# Edits to a minibinder against a Clostridiaceae calcium-binding protein

The target is a calcium-binding protein from Clostridiaceae, or possibly one domain of it.

Target sequence: MQWDIECKQDERIYNVIKDVEDSDYMGVMNEWGAYLNKNMKFPFEAIVAENEVYYPIEYGDILKVIRISMIDDLHGVIVDVQKGKHNCTIELCQLETNGENKQLLDDYNMWFSNM

Starting binder: MTKEELTELALDYLGIDKSKIKSIDAEIEKEGETTIFTAYIVFDPNKLEADENNYSVFAQLKLDKDGNILNSKALPNRKR

Co-folded model of the target and the binder:
């Protein structure tokens, strides 16, 4: 399957996934995990932008993203986060950021939501 | 704590409505003085609200020797 390239974001996404077969979903996830782990600056501040979360995490929360914890073919990139004294693990796709990692996270979330 | 007691604690902590649950598969592990409770929770789709898209949840709690929650993980399955 092709990734339609209509803008620079599409080019960046394509460059991450191009060498993996579309049917190799875990392979594509591993490429995203490696790419994000190499290029993201940790820790960083993010906001919970999706409502499919569980206590202590709530929609609209501001979290400190500590590290990539694991990669899962069902949940994608999974991160360790802190909300005050709470230590949690959640899906990266639940988050948005306005800091240094914005483009990286926007690109991942665009791909993850349209795959 | 028994598996049943840990299950109830986990559901209360995560805010999961027990009446919506179809099945739970839970395990207890010890790592030194830390208790690791893991549960795969499947919801009854007929009991979910229209805006609830999570049909199952993988949950994990790590507890200290006094029962305080050190870490929590709740990963929903949204494939529909």
């Amino acid at each position: 399957m092709q990734w339609d390239i209509e803008c620079k974001q599409d080019e960046r996404i394509y460059n991450v996934i191009k060498d993996v077969e579309d049917s190799d979903y875990m392979g594509v996830m591993n490429e995203w995990g490696a790419y994000l782990n190499k290029n993201m600056k940790f820790p960083f501040e993010a906001i919970v932008a999706e409502n499919e979360v569980y206590y202590p995490i709530e929609y609209g929360d501001i979290l400190k993203v500590i590290r990539i914890s694991m990669i899962d073919d069902l949940h994608g990139v999974i991160v360790d986060v802190q909300k005050g004294k709470h230590n949690c693990t959640i899906e990266l796709c639940q988050l948005e950021t306005n800091g240094e990692n914005k483009q990286l996270l926007d690109d991942y979330n665009m791909w993850f939501s349209n795959m | 704590m028994t598996k049943e007691e840990l299950t109830e604690l986990a559901l209360d902590y995560l805010g999961i409505d027990k009446s919506k649950i179809k099945s739970i598969d839970a395990e207890i592990e010890k790592e030194g003085e830390t208790t690791i409770f893991t549960a795969y929770i499947v919801f009854d789709p007929n009991k979910l609200e229209a805006d609830e898209n999570n049909y199952s949840v993988f949950a994990q709690l790590k507890l200290d020797k006094d029962g305080n929650i050190l870490n929590s993980k709740a990963l929903p399955n949204r494939k529909r």

All structures and effects on binding described here are computed predictions, not measurements.

Trial 1. Binder Arg78 to Met edits the parent sequence (the best design so far) on strand 4, where the arginine forms salt bridges with target Glu52 and Glu91. The variant is predicted to engage the target less strongly than the parent sequence does. It has no reliable pose, probably because neutral methionine cannot pair with the glutamates.

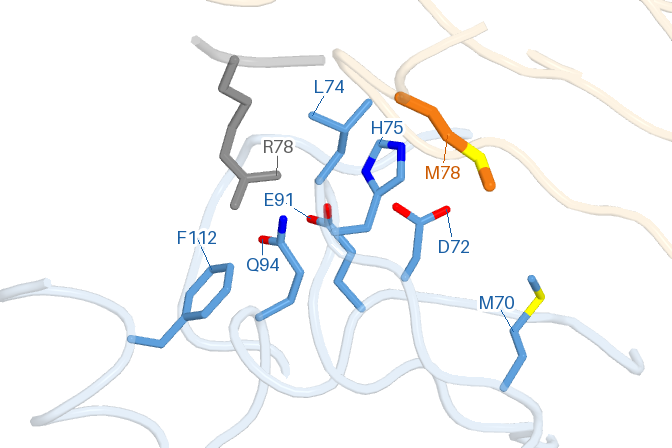
Arg78 to Met, laid onto the parent's pose, with the old side chain gray, the new one orange and target residues, including Glu91 and Phe112, blue. Here and below, any dashes link polar atoms that lie close in one sampled model; the text counts only contacts that most of the models share.

Trial 2. Binder Arg78 to Leu replaces the same salt-bridging residue with a branched hydrocarbon. With this edit, the target is expected to find the binder a looser partner. Again no dependable pose emerges, suggesting that hydrophobic bulk cannot stand in for charge here.

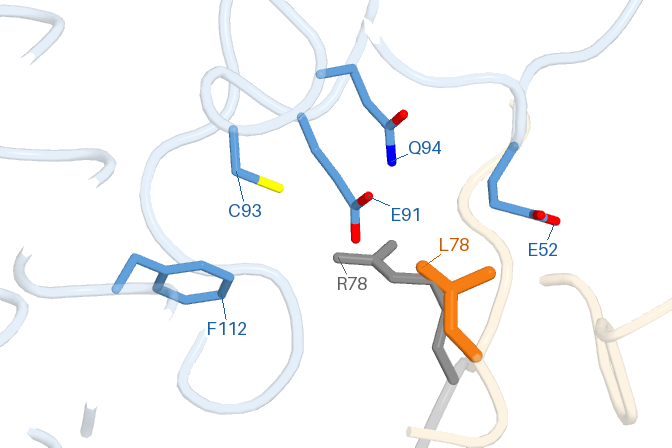
Arg78 to Leu, near target Glu52, Glu91 and Phe112.

Trial 3. Binder Gly15 to Glu adds a side chain at a loop position with no steady target contact. Once it is in the sequence, predicted affinity is higher, and the edit is kept. Glu15 lies against target Tyr55, and binder Asn77 gains a hydrogen bond to target His75. The side chain probably offers the tyrosine ring a surface that glycine lacks.

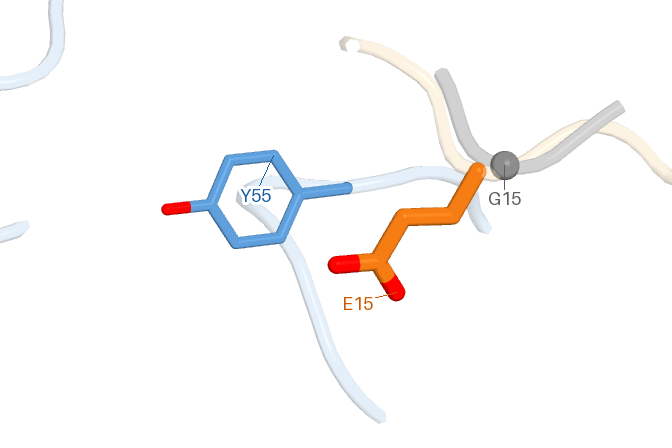
Gly15 to Glu, beside target Tyr55.

Trial 4. Binder Tyr13 to Ile changes a helix 1 residue that rests on target Tyr55 and Pro56 and hydrogen-bonds to target His86. The variant is predicted to bind far less strongly than the parent sequence. It cannot be placed with confidence, plausibly because isoleucine has neither the flat ring for packing nor the hydroxyl.

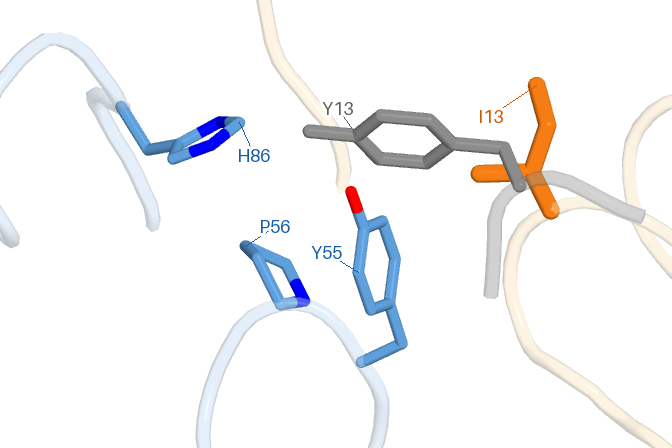
Tyr13 to Ile, with target Tyr55, Pro56 and His86.

Trial 5. The binder takes Leu14 to Arg, Ile16 to Phe, Asn71 to Gln and Arg80 to Phe. Leu14, in helix 1, grazes target Tyr54 and Tyr55, and Asn71, on strand 4, hydrogen-bonds to the backbone of target Asn87. Loop residues Ile16 and Arg80 lie against target Tyr54 and Phe112, respectively. The target is expected to find this variant a much looser partner. No reliable pose is available to explain the loss, and no single edit can be blamed.

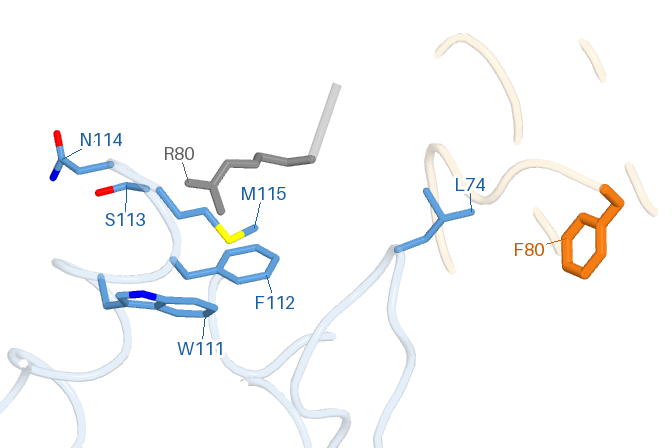
Arg80 to Phe, laid onto the parent's pose, near target Leu74, Trp111 and Phe112.

Trial 6. Binder Lys73 to Phe alters a strand 4 residue that leans on target Thr89. With phenylalanine in place, computed affinity is lower. The ring still meets Thr89, so the contacts do not explain the drop, though a flexible side chain may fit here more easily.

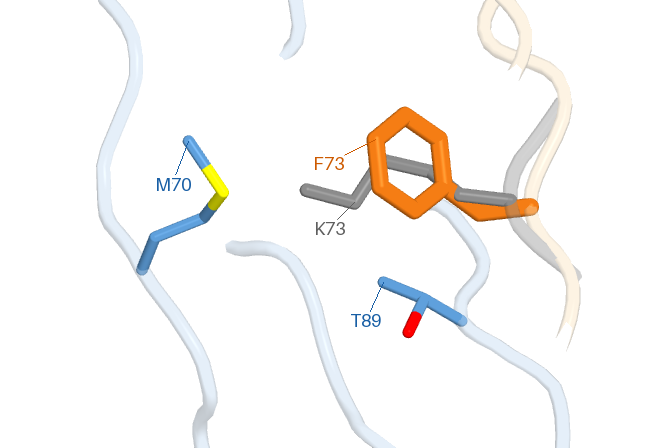
Lys73 to Phe, with target Met70 and Thr89.

Trial 7. The binder takes Phe43 to Tyr, Asn71 to His, Lys73 to Met and Asn77 to Asp. Phe43, on strand 2, brushes target Tyr54. On strand 4, Asn71 bonds to the backbone of target Asn87, Lys73 touches target Thr89, and Asn77 bonds to target His75. The variant is predicted to engage the target far more strongly, and all four edits enter the parent sequence. His71 sits against target Asn87 and Cys88 and hydrogen-bonds to Thr89. Asp77 keeps the His75 bond and adds contact with target Leu74, while binder Pro76 now reaches target Tyr54. Tyr43 and Met73 touch what their predecessors did. A closer fit along strand 4 may account for the gain, but the edits share the credit.

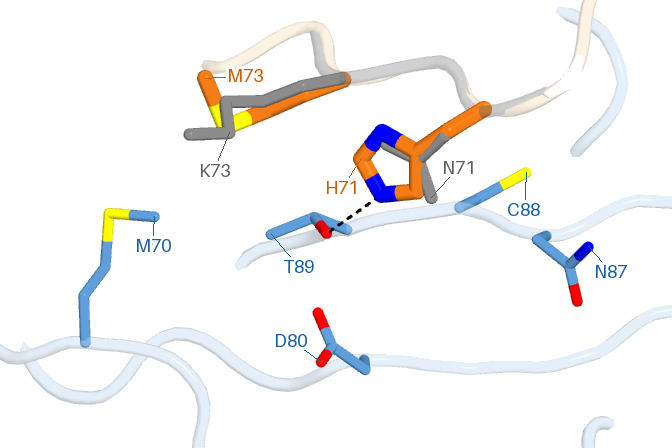
Asn71 to His and Lys73 to Met, near target Asn87, Cys88 and Thr89.

Trial 8. The binder takes Glu15 to Ser, Val57 to Gly, Leu75 to Phe and Arg78 to Lys. Glu15 touches target Tyr55, Val57 on strand 3 touches target Tyr54, Leu75 on strand 4 meets target His75 and Ile90, and Arg78 bridges the two target glutamates. Once these edits are made, predicted affinity is much lower. Phe75 contacts more of the target, but Ser15 only skims Tyr55 and Gly57 loses Tyr54. Lys78 pairs with target Glu91 alone, and binder Pro76 no longer rests on that residue. These losses probably outweigh anything the larger ring adds.

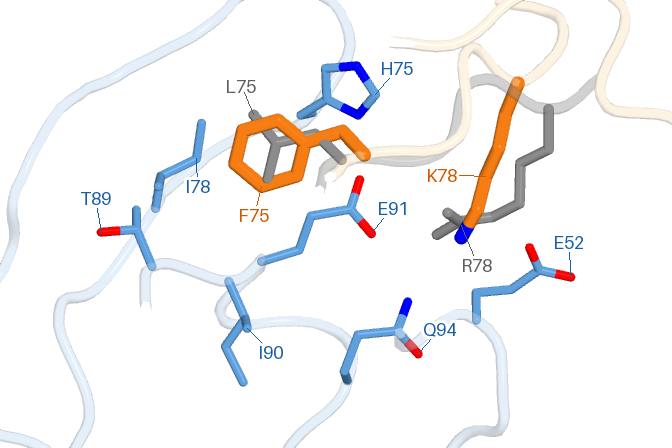
Leu75 to Phe and Arg78 to Lys, near target Glu52, His75, Ile90 and Glu91.

Trial 9. The binder takes Asn53 to Leu, Met73 to Arg, Arg78 to Gln and Arg80 to Asp. In the parent sequence, loop residue Asn53 has no stable contact, Met73 touches target Thr89, Arg78 holds its salt bridges, and Arg80 bonds to the backbone of target Leu74. The result is modelled as a far looser partner for the target. Arg73 hydrogen-bonds to target Ser69 and Thr89, but Gln78 only grazes target Glu52, and Leu53 and Asp80 make no lasting contact. Binder His71, Leu75 and Pro76 also lose interactions. Removing positive charge near an acidic surface is a likely contributor.

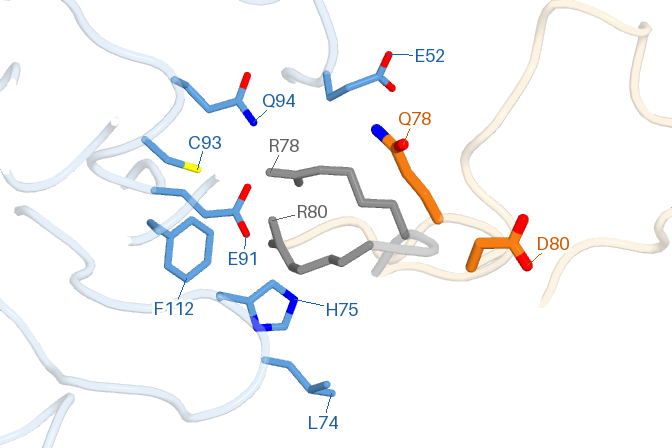
Arg78 to Gln and Arg80 to Asp, near target Glu52, Leu74 and Glu91.

Trial 10. Binder Pro76 to Ala changes a strand 4 residue that nestles against target Tyr54 and Glu91, with its backbone bonded to target His75. With alanine in the sequence, computed affinity is lower. Ala76 makes only glancing contact with these residues and target Glu52. The proline ring probably both fills space and holds the backbone in position.

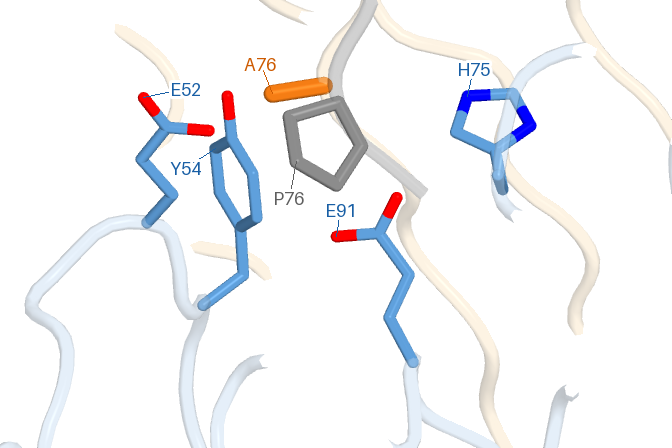
Pro76 to Ala, with target Glu52, Tyr54, His75 and Glu91.

Trial 11. Binder Asn46 to Lys edits a loop residue with no steady target contact. The variant is predicted to bind about as strongly as the parent sequence, which stays as it is. Binder Tyr13 picks up a hydrogen bond to target His86, but Lys46 itself seems too distant for its charge to matter.

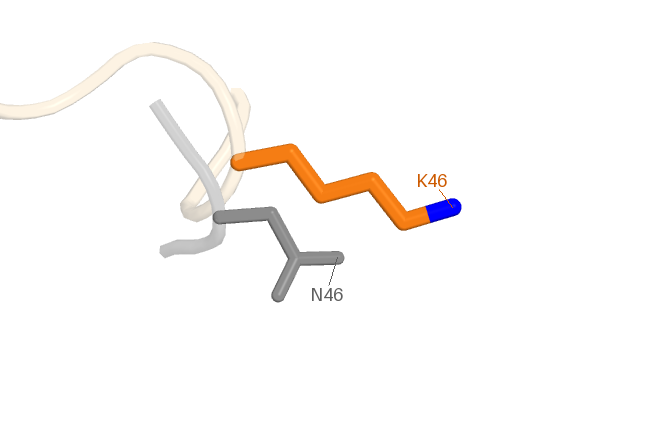
Asn46 to Lys, with no target residue close enough to draw.

Trial 12. The binder takes Tyr13 to Ile, Ala74 to Tyr, Asp77 to Ile and Arg78 to Lys. Tyr13 rests on target Tyr55 and Pro56, Ala74 of strand 4 on target Tyr54, and Asp77 on target Leu74 and His75, while Arg78 bridges the glutamates. If these edits are made, the target is expected to find the binder a much looser partner. No trustworthy pose results. Tyr13 to Ile, already costly alone, may be enough to explain this.

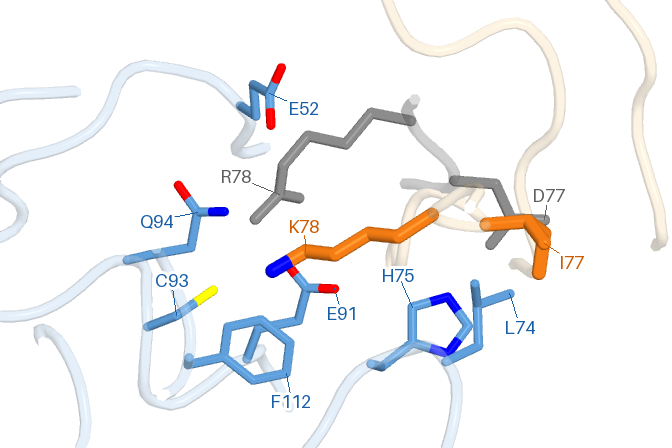
Arg78 to Lys and Asp77 to Ile, laid onto the parent's pose, near target Glu52, Leu74, His75 and Glu91.

Trial 13. The binder takes Leu14 to Pro, Glu15 to Leu, Asp77 to Glu and Arg78 to Phe. Leu14 brushes target Tyr54 and Tyr55, Glu15 touches the latter, Asp77 bonds to target His75, and Arg78 pairs with target Glu52 and Glu91. With these edits in place, predicted affinity is far lower. The pose is uncertain. Proline may distort helix 1 and phenylalanine cannot form salt bridges, but the effects cannot be separated.

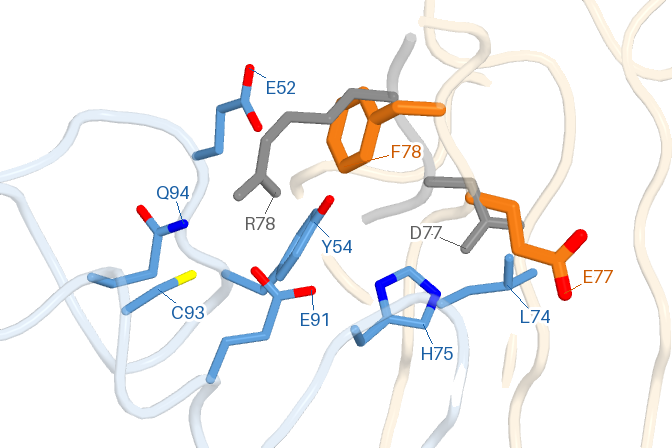
Arg78 to Phe and Asp77 to Glu, near target Glu52, His75 and Glu91.

Trial 14. Binder Ser56 to Ala removes a hydroxyl from a strand 3 residue with no persistent target contact. The variant is predicted to engage the target more strongly and becomes the parent sequence. Ala56 makes no steady contact either, so the interface offers no explanation, and the effect may act through the binder's own fold.

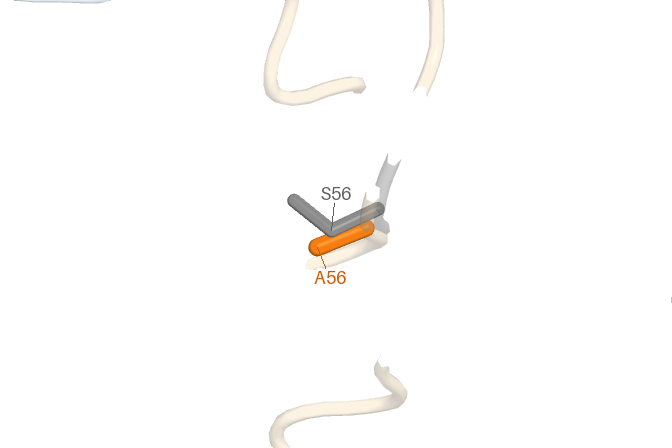
Ser56 to Ala, with no target residue near enough to show.

Trial 15. Binder Glu15 to Trp enlarges the loop residue lying against target Tyr55. With this edit, the target is expected to find the binder a looser partner. Trp15 still meets Tyr55, leaving the cause unclear. The loop may accommodate a flexible polar side chain better than a bulky ring.

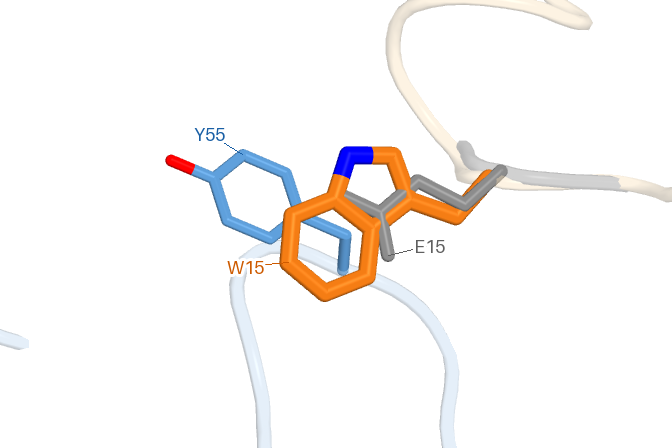
Glu15 to Trp, beside target Tyr55.

Trial 16. Binder His71 to Asn restores the starting residue where histidine touches target Asn87 and Cys88 and bonds to Thr89. Once it is in the sequence, predicted affinity is about unchanged, and the parent sequence keeps His71. Asn71 retains the Cys88 contact and the Thr89 bond, suggesting that the gain in trial 7 does not depend on histidine.

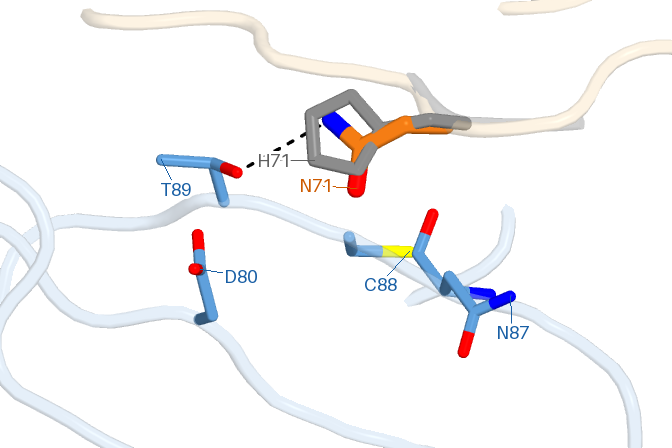
His71 to Asn, with target Asp80, Asn87, Cys88 and Thr89.

The best design comes from trial 14 and carries Gly15 to Glu, Phe43 to Tyr, Ser56 to Ala, Asn71 to His, Lys73 to Met and Asn77 to Asp. It has a confidently modelled interface and is predicted to bind far more strongly than the starting binder.

Final binder: MTKEELTELALDYLEIDKSKIKSIDAEIEKEGETTIFTAYIVYDPNKLEADENNYAVFAQLKLDKDGNILHSMALPDRKR

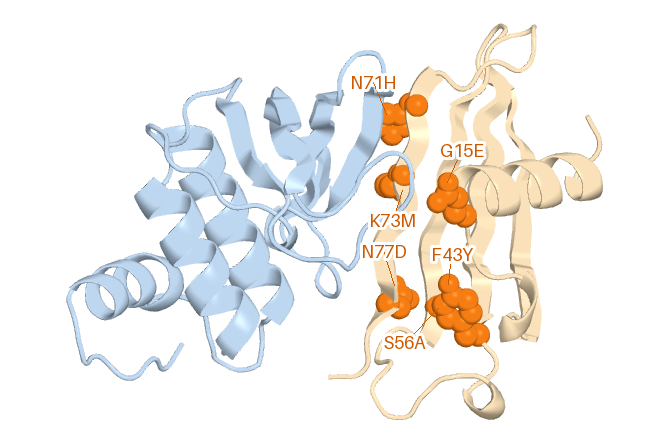
The final complex, with the target pale blue, the binder pale orange and side chains that differ from the start as orange spheres.

The predictions favor a binder that lays strand 4 along the target's strand, with backbone hydrogen bonds from binder Leu70 to target Asn87 and from binder Ser72 to target Asn87 and Thr89. Along this binder strand, position 71 accepts histidine or asparagine, and position 73 appears to suit a flexible chain. Binder Leu75 supplies hydrophobic contact with target His75, Ile78 and Ile90, while binder Pro76 and Asp77 hydrogen-bond to that histidine. Arginine is favored at binder position 78, where it spans target Glu52 and Glu91. Every variant that replaces it fares worse, although lysine appears only alongside other edits.

The other main patch is the target loop of Tyr54, Tyr55 and Pro56. Here the predictions favor the ring of binder Tyr13 and a glutamate at 15, with binder Ile16, Val57 and Ala74 providing nonpolar cover for target Tyr54. They argue against isoleucine at binder position 13, bulky aromatics at 15 or 73, alanine at 76 and uncharged side chains at 78.